The target is a DUF4158 domain-containing protein from Gammaproteobacteria, possibly just one domain of it: MTTRGKTTGKSERLSVLNNAEQEALYGLPDFDDAQQLEFLTMDESELALACSRRGLHAQIYCILQIAYFKAKHLFFRFGWKDVKDDCDFILRRYFGGAYLPDEFPTRHERYAQREILWSR

The starting binder is a nanobody (VHH): QVQLAETGGGLVQPGGARTLSCAASESSFNILGMGWYRQAPGKPRELVAEILIGNLKKYGDSLKGRFTISRDNAANTVNLQMNNLAPEDTALYYCNAKVNTWDDTYDYWGQGTQVTVSS

Predicted complex (target, then binder):
């Protein structure tokens, strides 16, 4: 008995995905309001980890990486421009509406953060 | 620079209660958290309680259940309710504020307020 084409197309869709479909599955999350509330709300252990970072930039970056990992189980590269709406949510919710710093975490700081998250 | 004003220390009988209060001079926008540490003679300074972003509260290991920390964000004030005090709680109590800059977090300390528990 030959098993031909019985799949719901899941495997075939991945092989023929257009750019929009690839971005939806593997790209940086684009949260709506409900997803922001779901993924950018931190539990006690997650807040403790973020608070252990030094400086506002590193604390925001830590929260973003936790949230995006919860959503897609991947770590993403991004700059502030790519994630401004999520940063604004974080600042309002956790940092009293402080302003987003212009400075982004250095490559060394981002690497150190990733190592900490992997060890969890 | 943040200045911290502690109040509420003094003499208290064993089993008694005391509330410490600490007001910060800086706006809440830059404060990651506030808390209390204590230092008894001949001992290292130790965490009593702290309250951080998201209302995250942490207590020293031996103090949980007897002490309660709360924060009044409008007044930039943190309060420590201490119940069932014992002579072992006698110490100089320091207010602490963790203050963010863009790239670092700094600890600021008050002058300390003495709590003495004696018969």
């Amino acid at each position: 008995m030959t098993t031909r084409g019985k799949t719901t197309g899941k495997s075939e869709r991945l092989s023929v995905l257009n750019n929009a479909e690839q971005e939806a599955l593997y790209g940086l999350p684009d949260f709506d309001d409900a997803q922001q509330l779901e993924f950018l709300t931190m539990d006690e252990s997650e807040l403790a980890l973020a608070c252990s970072r030094r400086g506002l930039h590193a604390q925001i970056y830590c929260i973003l990486q936790i949230a995006y990992f919860k959503a897609k189980h991947l770590f993403f590269r991004f700059g502030w421009k790519d994630v401004k709406d999520d940063c604004d949510f974080i600042l309002r919710r956790y940092f009293g509406g402080a302003y987003l710093p212009d400075e982004f975490p250095t490559r060394h700081e981002r690497y150190a953060q990733r190592e900490i998250l992997w060890s969890r | 620079q943040v200045q911290l004003a502690e109040t509420g220390g003094g003499l208290v009988q064993p089993g008694g209660a005391r509330t410490l209060s600490c007001a910060a001079s800086e706006s809440s926008f830059n404060i990651l958290g506030m808390g209390w540490y204590r230092q008894a003679p001949g001992k290292p300074r130790e965490l009593v309680a702290e309250i951080l972003i998201g209302n995250l509260k942490k207590y020293g290991d031996s103090l949980k259940g007897r002490f309660t920390i709360s924060r009044d964000n409008a007044a930039n004030t943190v309060n420590l309710q201490m119940n069932n005090l014992a002579p072992e709680d006698t110490a100089l109590y320091y207010c602490n504020a963790k203050v963010n800059t863009w790239d670092d977090t700094y600890d600021y300390w008050g002058q300390g307020t003495q709590v003495t528990v004696s018969s």

Residues are numbered sequentially along each chain, without an antibody numbering scheme. The site combines a largely nonpolar target patch (L47, A48, C51, Y94 and F95) with a neighbouring stretch from R54 to Q59. The binder's CDR2 loop covers the patch, CDR3 runs along the stretch, and CDR1 lies near target Q59 and G96. All structures and changes in binding here are predictions, not measurements. Mutations are always in the binder, and each mutant is compared with the running best, initially the starting design.

Q: What does F29->S do in CDR1?

A: It is predicted to be very harmful. Binder F29 rests against target G96, and with serine the complex cannot be modelled reliably. A ring can lie flat where glycine leaves the backbone exposed, so the lost cover may matter in this version of the loop.

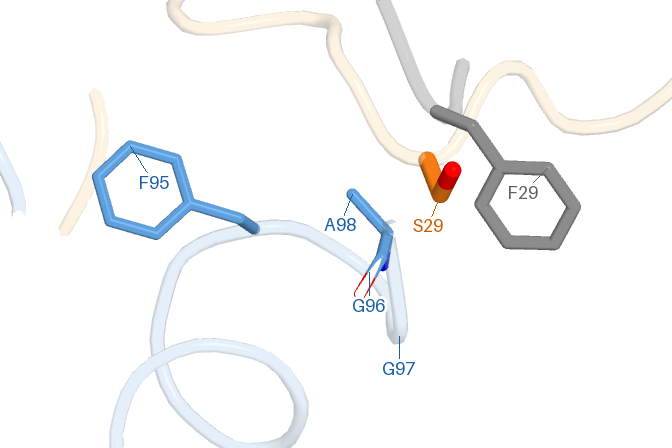
F29->S near target F95 and G96, with the old side chain in gray, the new one in orange and target residues in blue. Here and below, any dashes link polar atoms that lie close in one sampled model; the text follows the consensus of the predictions, so the two can differ.

Q: How does Y106->D, in CDR3, fare?

A: It scores far below the running best, with no dependable placement on the target. Binder Y106 has no lasting target contact, so the contacts do not explain this. Its ring may help support the loop.

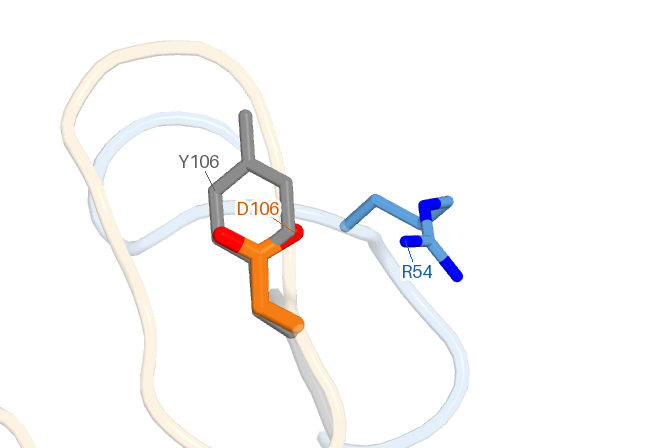
Y106->D shown with target R54.

Q: What about T105->D, also in CDR3?

A: This is predicted to be very harmful, and the binding arrangement becomes uncertain. Binder T105 hydrogen-bonds to target Q59 and the backbone of G55, while its own backbone bonds to R54. Aspartate adds a charge and cannot donate a hydrogen bond as threonine's hydroxyl does, which probably upsets this network.

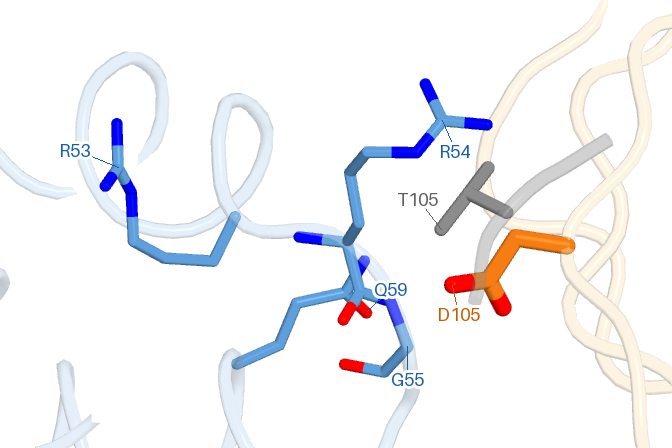
T105->D beside target R53, R54, G55 and Q59.

Q: What happens with L32->V in CDR1?

A: The mutant scores far below the running best. Binder L32 leans against target Q59, whereas the valine version finds no convincing fit. Valine is also nonpolar, but it is shorter and branches closer to the backbone, so reach and shape seem to count.

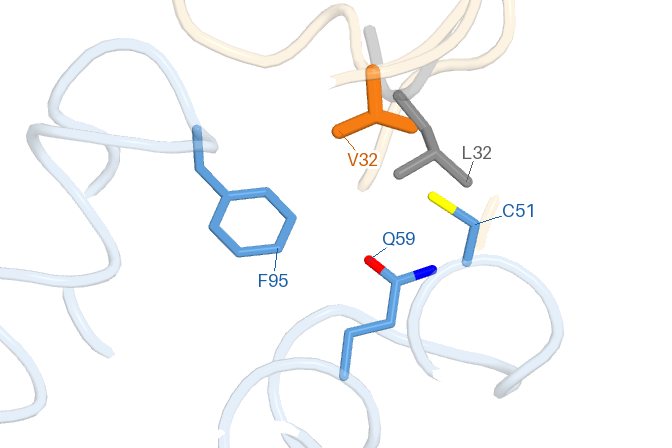
L32->V with target C51, Q59 and F95.

Q: How does CDR2 respond to L56->R?

A: The change is predicted to be very harmful, leaving no trustworthy model of the complex. Binder L56 sits against target E44, L47 and A48. Arginine could in principle pair with E44, but a long, charged side chain probably suits the nonpolar L47 and A48 poorly.

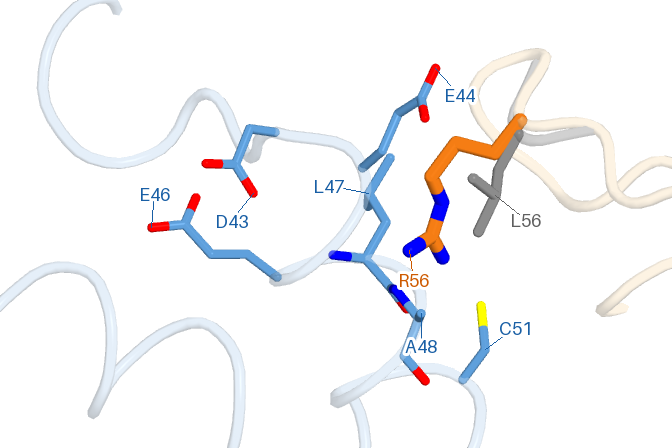
L56->R near target E44, L47 and A48.

Q: What comes of W102->N + D104->W in CDR3?

A: The pair scores far below the running best and cannot be placed with confidence. Binder W102 lies against target H57, P101 and E103, and its backbone hydrogen-bonds to target L56 and H57. Binder D104 forms a salt bridge with target R54. The mutations remove both a broad ring and a complementary charge, and either loss could be responsible.

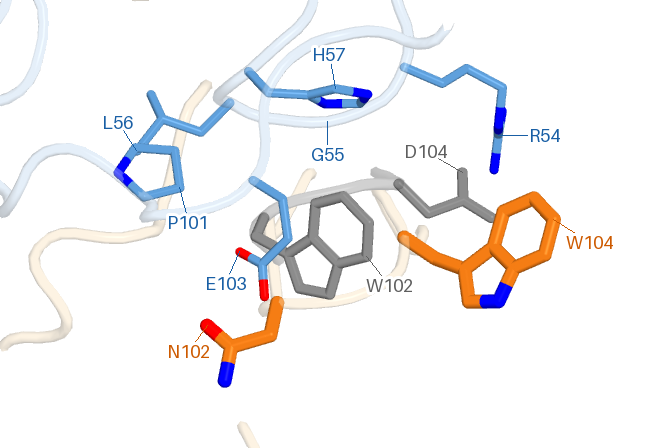
W102->N + D104->W with target R54, L56, H57, P101 and E103.

Q: What does D104->T do on its own?

A: It is predicted to be very harmful, again without a reliable complex. Threonine is polar but neutral, so it cannot keep the salt bridge to target R54. With only this position changed, the case for a negative charge here is more direct.

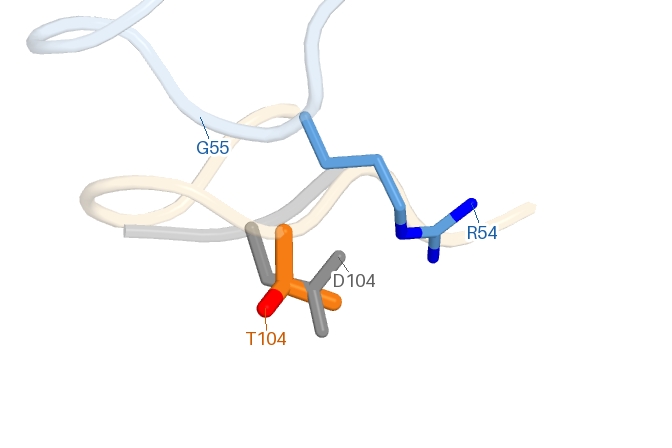
D104->T beside target R54 and G55.

Q: How does S28->I, in CDR1, compare?

A: It is predicted to be helpful and is carried forward in the new running best. Neither serine nor isoleucine holds a persistent contact with the target, so direct contacts offer no explanation. The bulkier, branched side chain may influence how CDR1 sits.

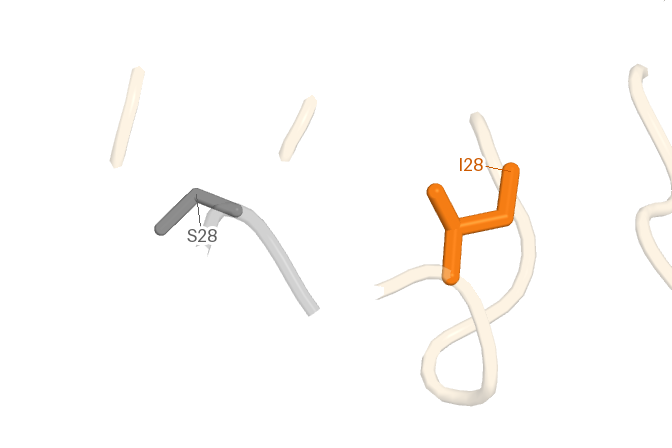
S28->I, with no target residue close enough to be drawn.

Q: What is the effect of L52->Y + D104->S, in CDR2 and CDR3?

A: This mutant scores far below the running best. Binder L52 touches target C51, while tyrosine lies against F95 and G96 instead. Serine gives up the salt bridge to target R54 with nothing steady in its place, and binder N100 loses its packing against target L56. The lost charge fits the D104->T result, so the tyrosine cannot be judged separately.

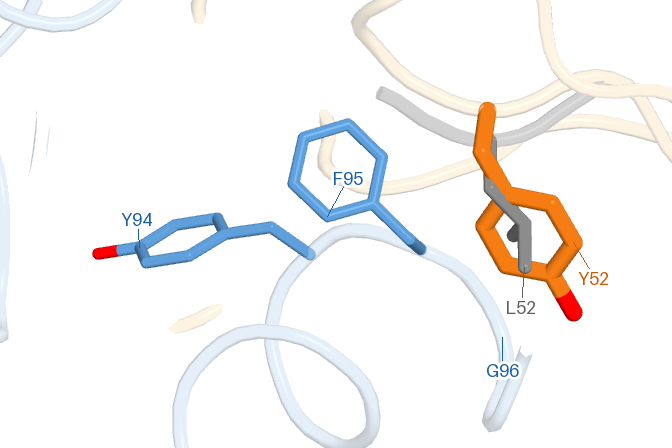
L52->Y with target Y94, F95 and G96.

Q: What does T101->L do in CDR3?

A: It is predicted to be very harmful, and the mutant's position on the target is unresolved. Binder T101 makes a backbone-to-backbone hydrogen bond with target L56. Leucine has the same backbone groups, so the trouble may be a larger side chain crowding the site or reshaping the loop.

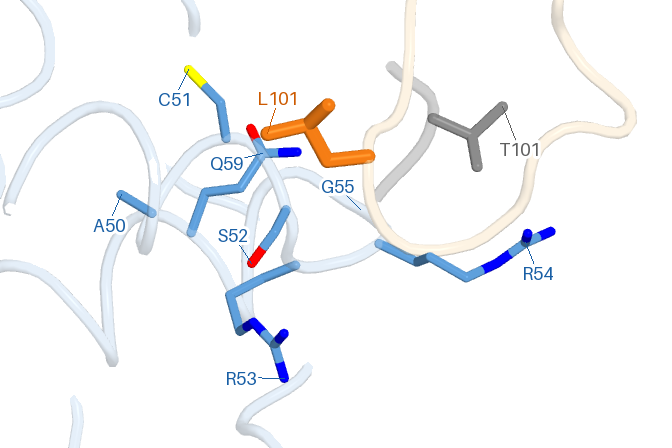
T101->L beside target residues A50 to G55 and Q59.

Q: How does I53->Y + L56->I fare in CDR2?

A: It scores far below the running best, with no credible binding arrangement. Binder I53 nestles among target L47, C51, Y94 and F95, where tyrosine may be too large. At binder position 56, isoleucine keeps leucine's size but moves its branch, which may spoil the fit against target E44, L47 and A48. The two effects cannot be separated.

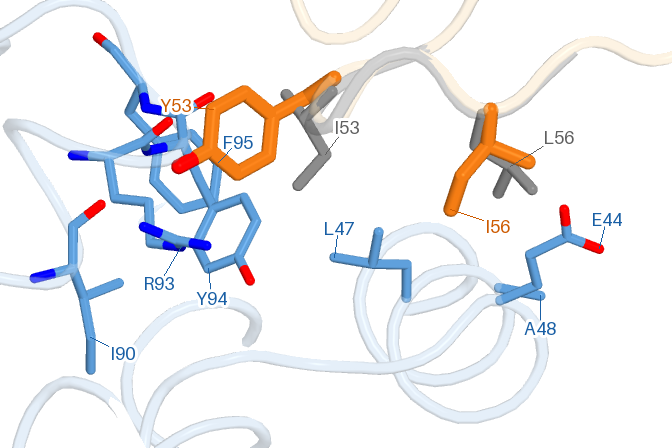
I53->Y + L56->I with target E44, L47, A48, Y94 and F95.

Q: And L56->F + D103->Q, in CDR2 and CDR3?

A: Together they are predicted to be very harmful, and the modelled complex is unreliable. Binder D103 only grazes target R54, G55 and H57, whereas binder L56 is well seated against the E44–A48 helix. A rigid ring fitting badly there is plausible, though the glutamine could also contribute.

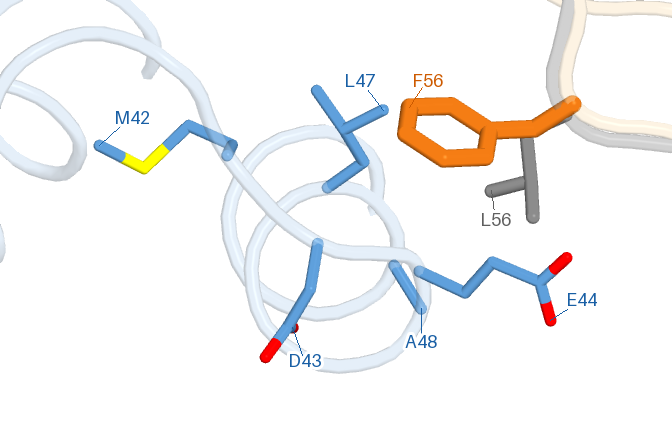
L56->F near target E44, L47 and A48.

Q: What happens with F29->S + I31->F in CDR1?

A: The pair scores above the running best and is carried forward alongside S28->I. Binder S29 brushes target F95 and G96, and position 31 has no stable target contact before or after. In CDR3, binder W102 gains packing against target L56 and L100, which suggests an indirect effect.

F29->S alone was predicted to be very harmful in the starting design. In the design carrying S28->I, however, F29 no longer holds its contact with target G96, so the ring may have become dispensable. F31 might also compensate within the loop, but neither mutation can take the credit alone.

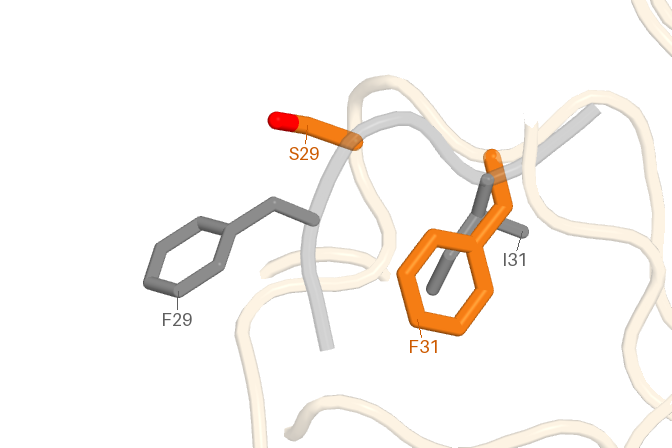
F29->S + I31->F, with no target residue close enough to be drawn.

Q: What does N100->W + W102->Q do in CDR3?

A: It is predicted to be very harmful. Binder W100 still touches target L56 and reaches F95, but lacks asparagine's hydrogen bond to Q59. Binder Q102 keeps the backbone bonds and the P101 contact, yet loses the tryptophan's packing against target L56, H57, W80 and L100.

New hydrogen bonds form from binder Q102 to the backbone of target D102, and between the backbones of binder D104 and target G55. These apparently cannot make up for the losses, although each mutation's share is unknown.

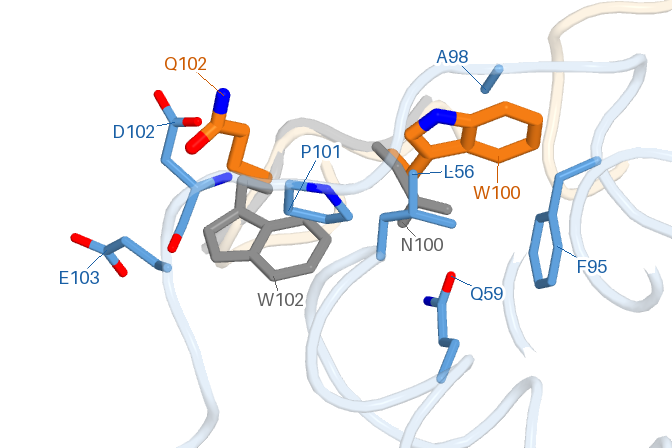
N100->W + W102->Q with target L56, Q59, F95, P101 and D102.

Q: How does S29->I + D103->N, in CDR1 and CDR3, compare?

A: It is predicted to be harmless, scoring about level with the running best, and is not carried forward. Binder I29 settles against target G96, which serine only skims. Binder N103, like the aspartate, lightly touches target R54, G55 and H57, and also brushes P105. Both positions seem tolerant in this design, unless opposing effects cancel.

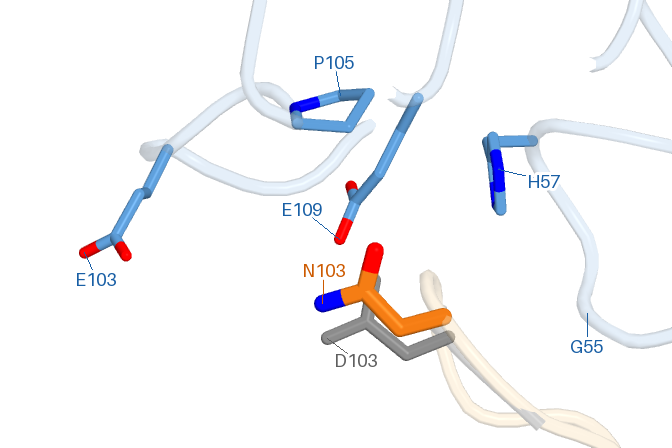
D103->N with target G55, H57, E103 and P105.

Q: What about I53->D in CDR2?

A: It scores far below the running best, and no reliable complex emerges. Binder I53 fills the nonpolar space between target L47, C51, Y94 and F95. Aspartate would have to shed water and bury a charge there without a partner, which probably explains the result.

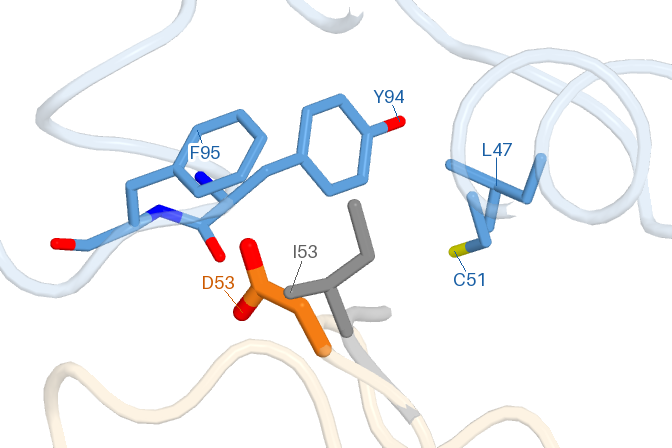
I53->D among target L47, C51, Y94 and F95.

The best design overall carries S28->I + F29->S + I31->F. It scores far above the start in predicted binding, and its interface is modelled with confidence. Its sequence is: QVQLAETGGGLVQPGGARTLSCAASESISNFLGMGWYRQAPGKPRELVAEILIGNLKKYGDSLKGRFTISRDNAANTVNLQMNNLAPEDTALYYCNAKVNTWDDTYDYWGQGTQVTVSS

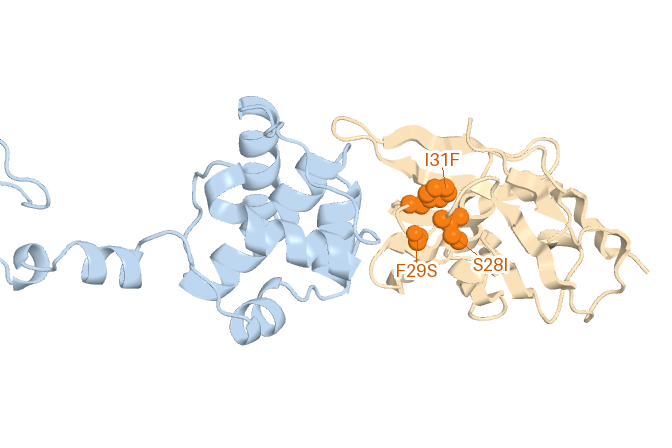
The whole final complex, with the target in pale blue, the binder in pale orange and side chains that differ from the start as orange spheres.

Against the target's nonpolar patch, the predictions favor medium-sized aliphatic side chains: binder I53 among L47, C51, Y94 and F95, binder L56 against E44, L47 and A48, and binder L32 against C51 and Q59. Avoid charges at binder positions 53 and 56, and shortening at 32. Binder L52 also covers target C51. Aromatic replacements in CDR2 appear only in poorly scoring pairs, so the evidence against them is weaker.

Along the target's R54–Q59 stretch, the predictions favor a negative charge at binder 104 for R54, a small hydroxyl side chain at 105 for G55 and Q59, and a compact residue at 101, where the backbones meet. On evidence from paired mutations, they also favor asparagine at binder 100 for Q59, and tryptophan at 102 for target L56, H57, W80, L100 and P101. Binder Y106 is worth keeping despite having no steady target contact.

The predicted gains come from CDR1, with I28 and then S29 plus F31, none of which grips the target directly. Avoid taking the serine alone into the starting loop, since its effect appears to depend on its neighbours.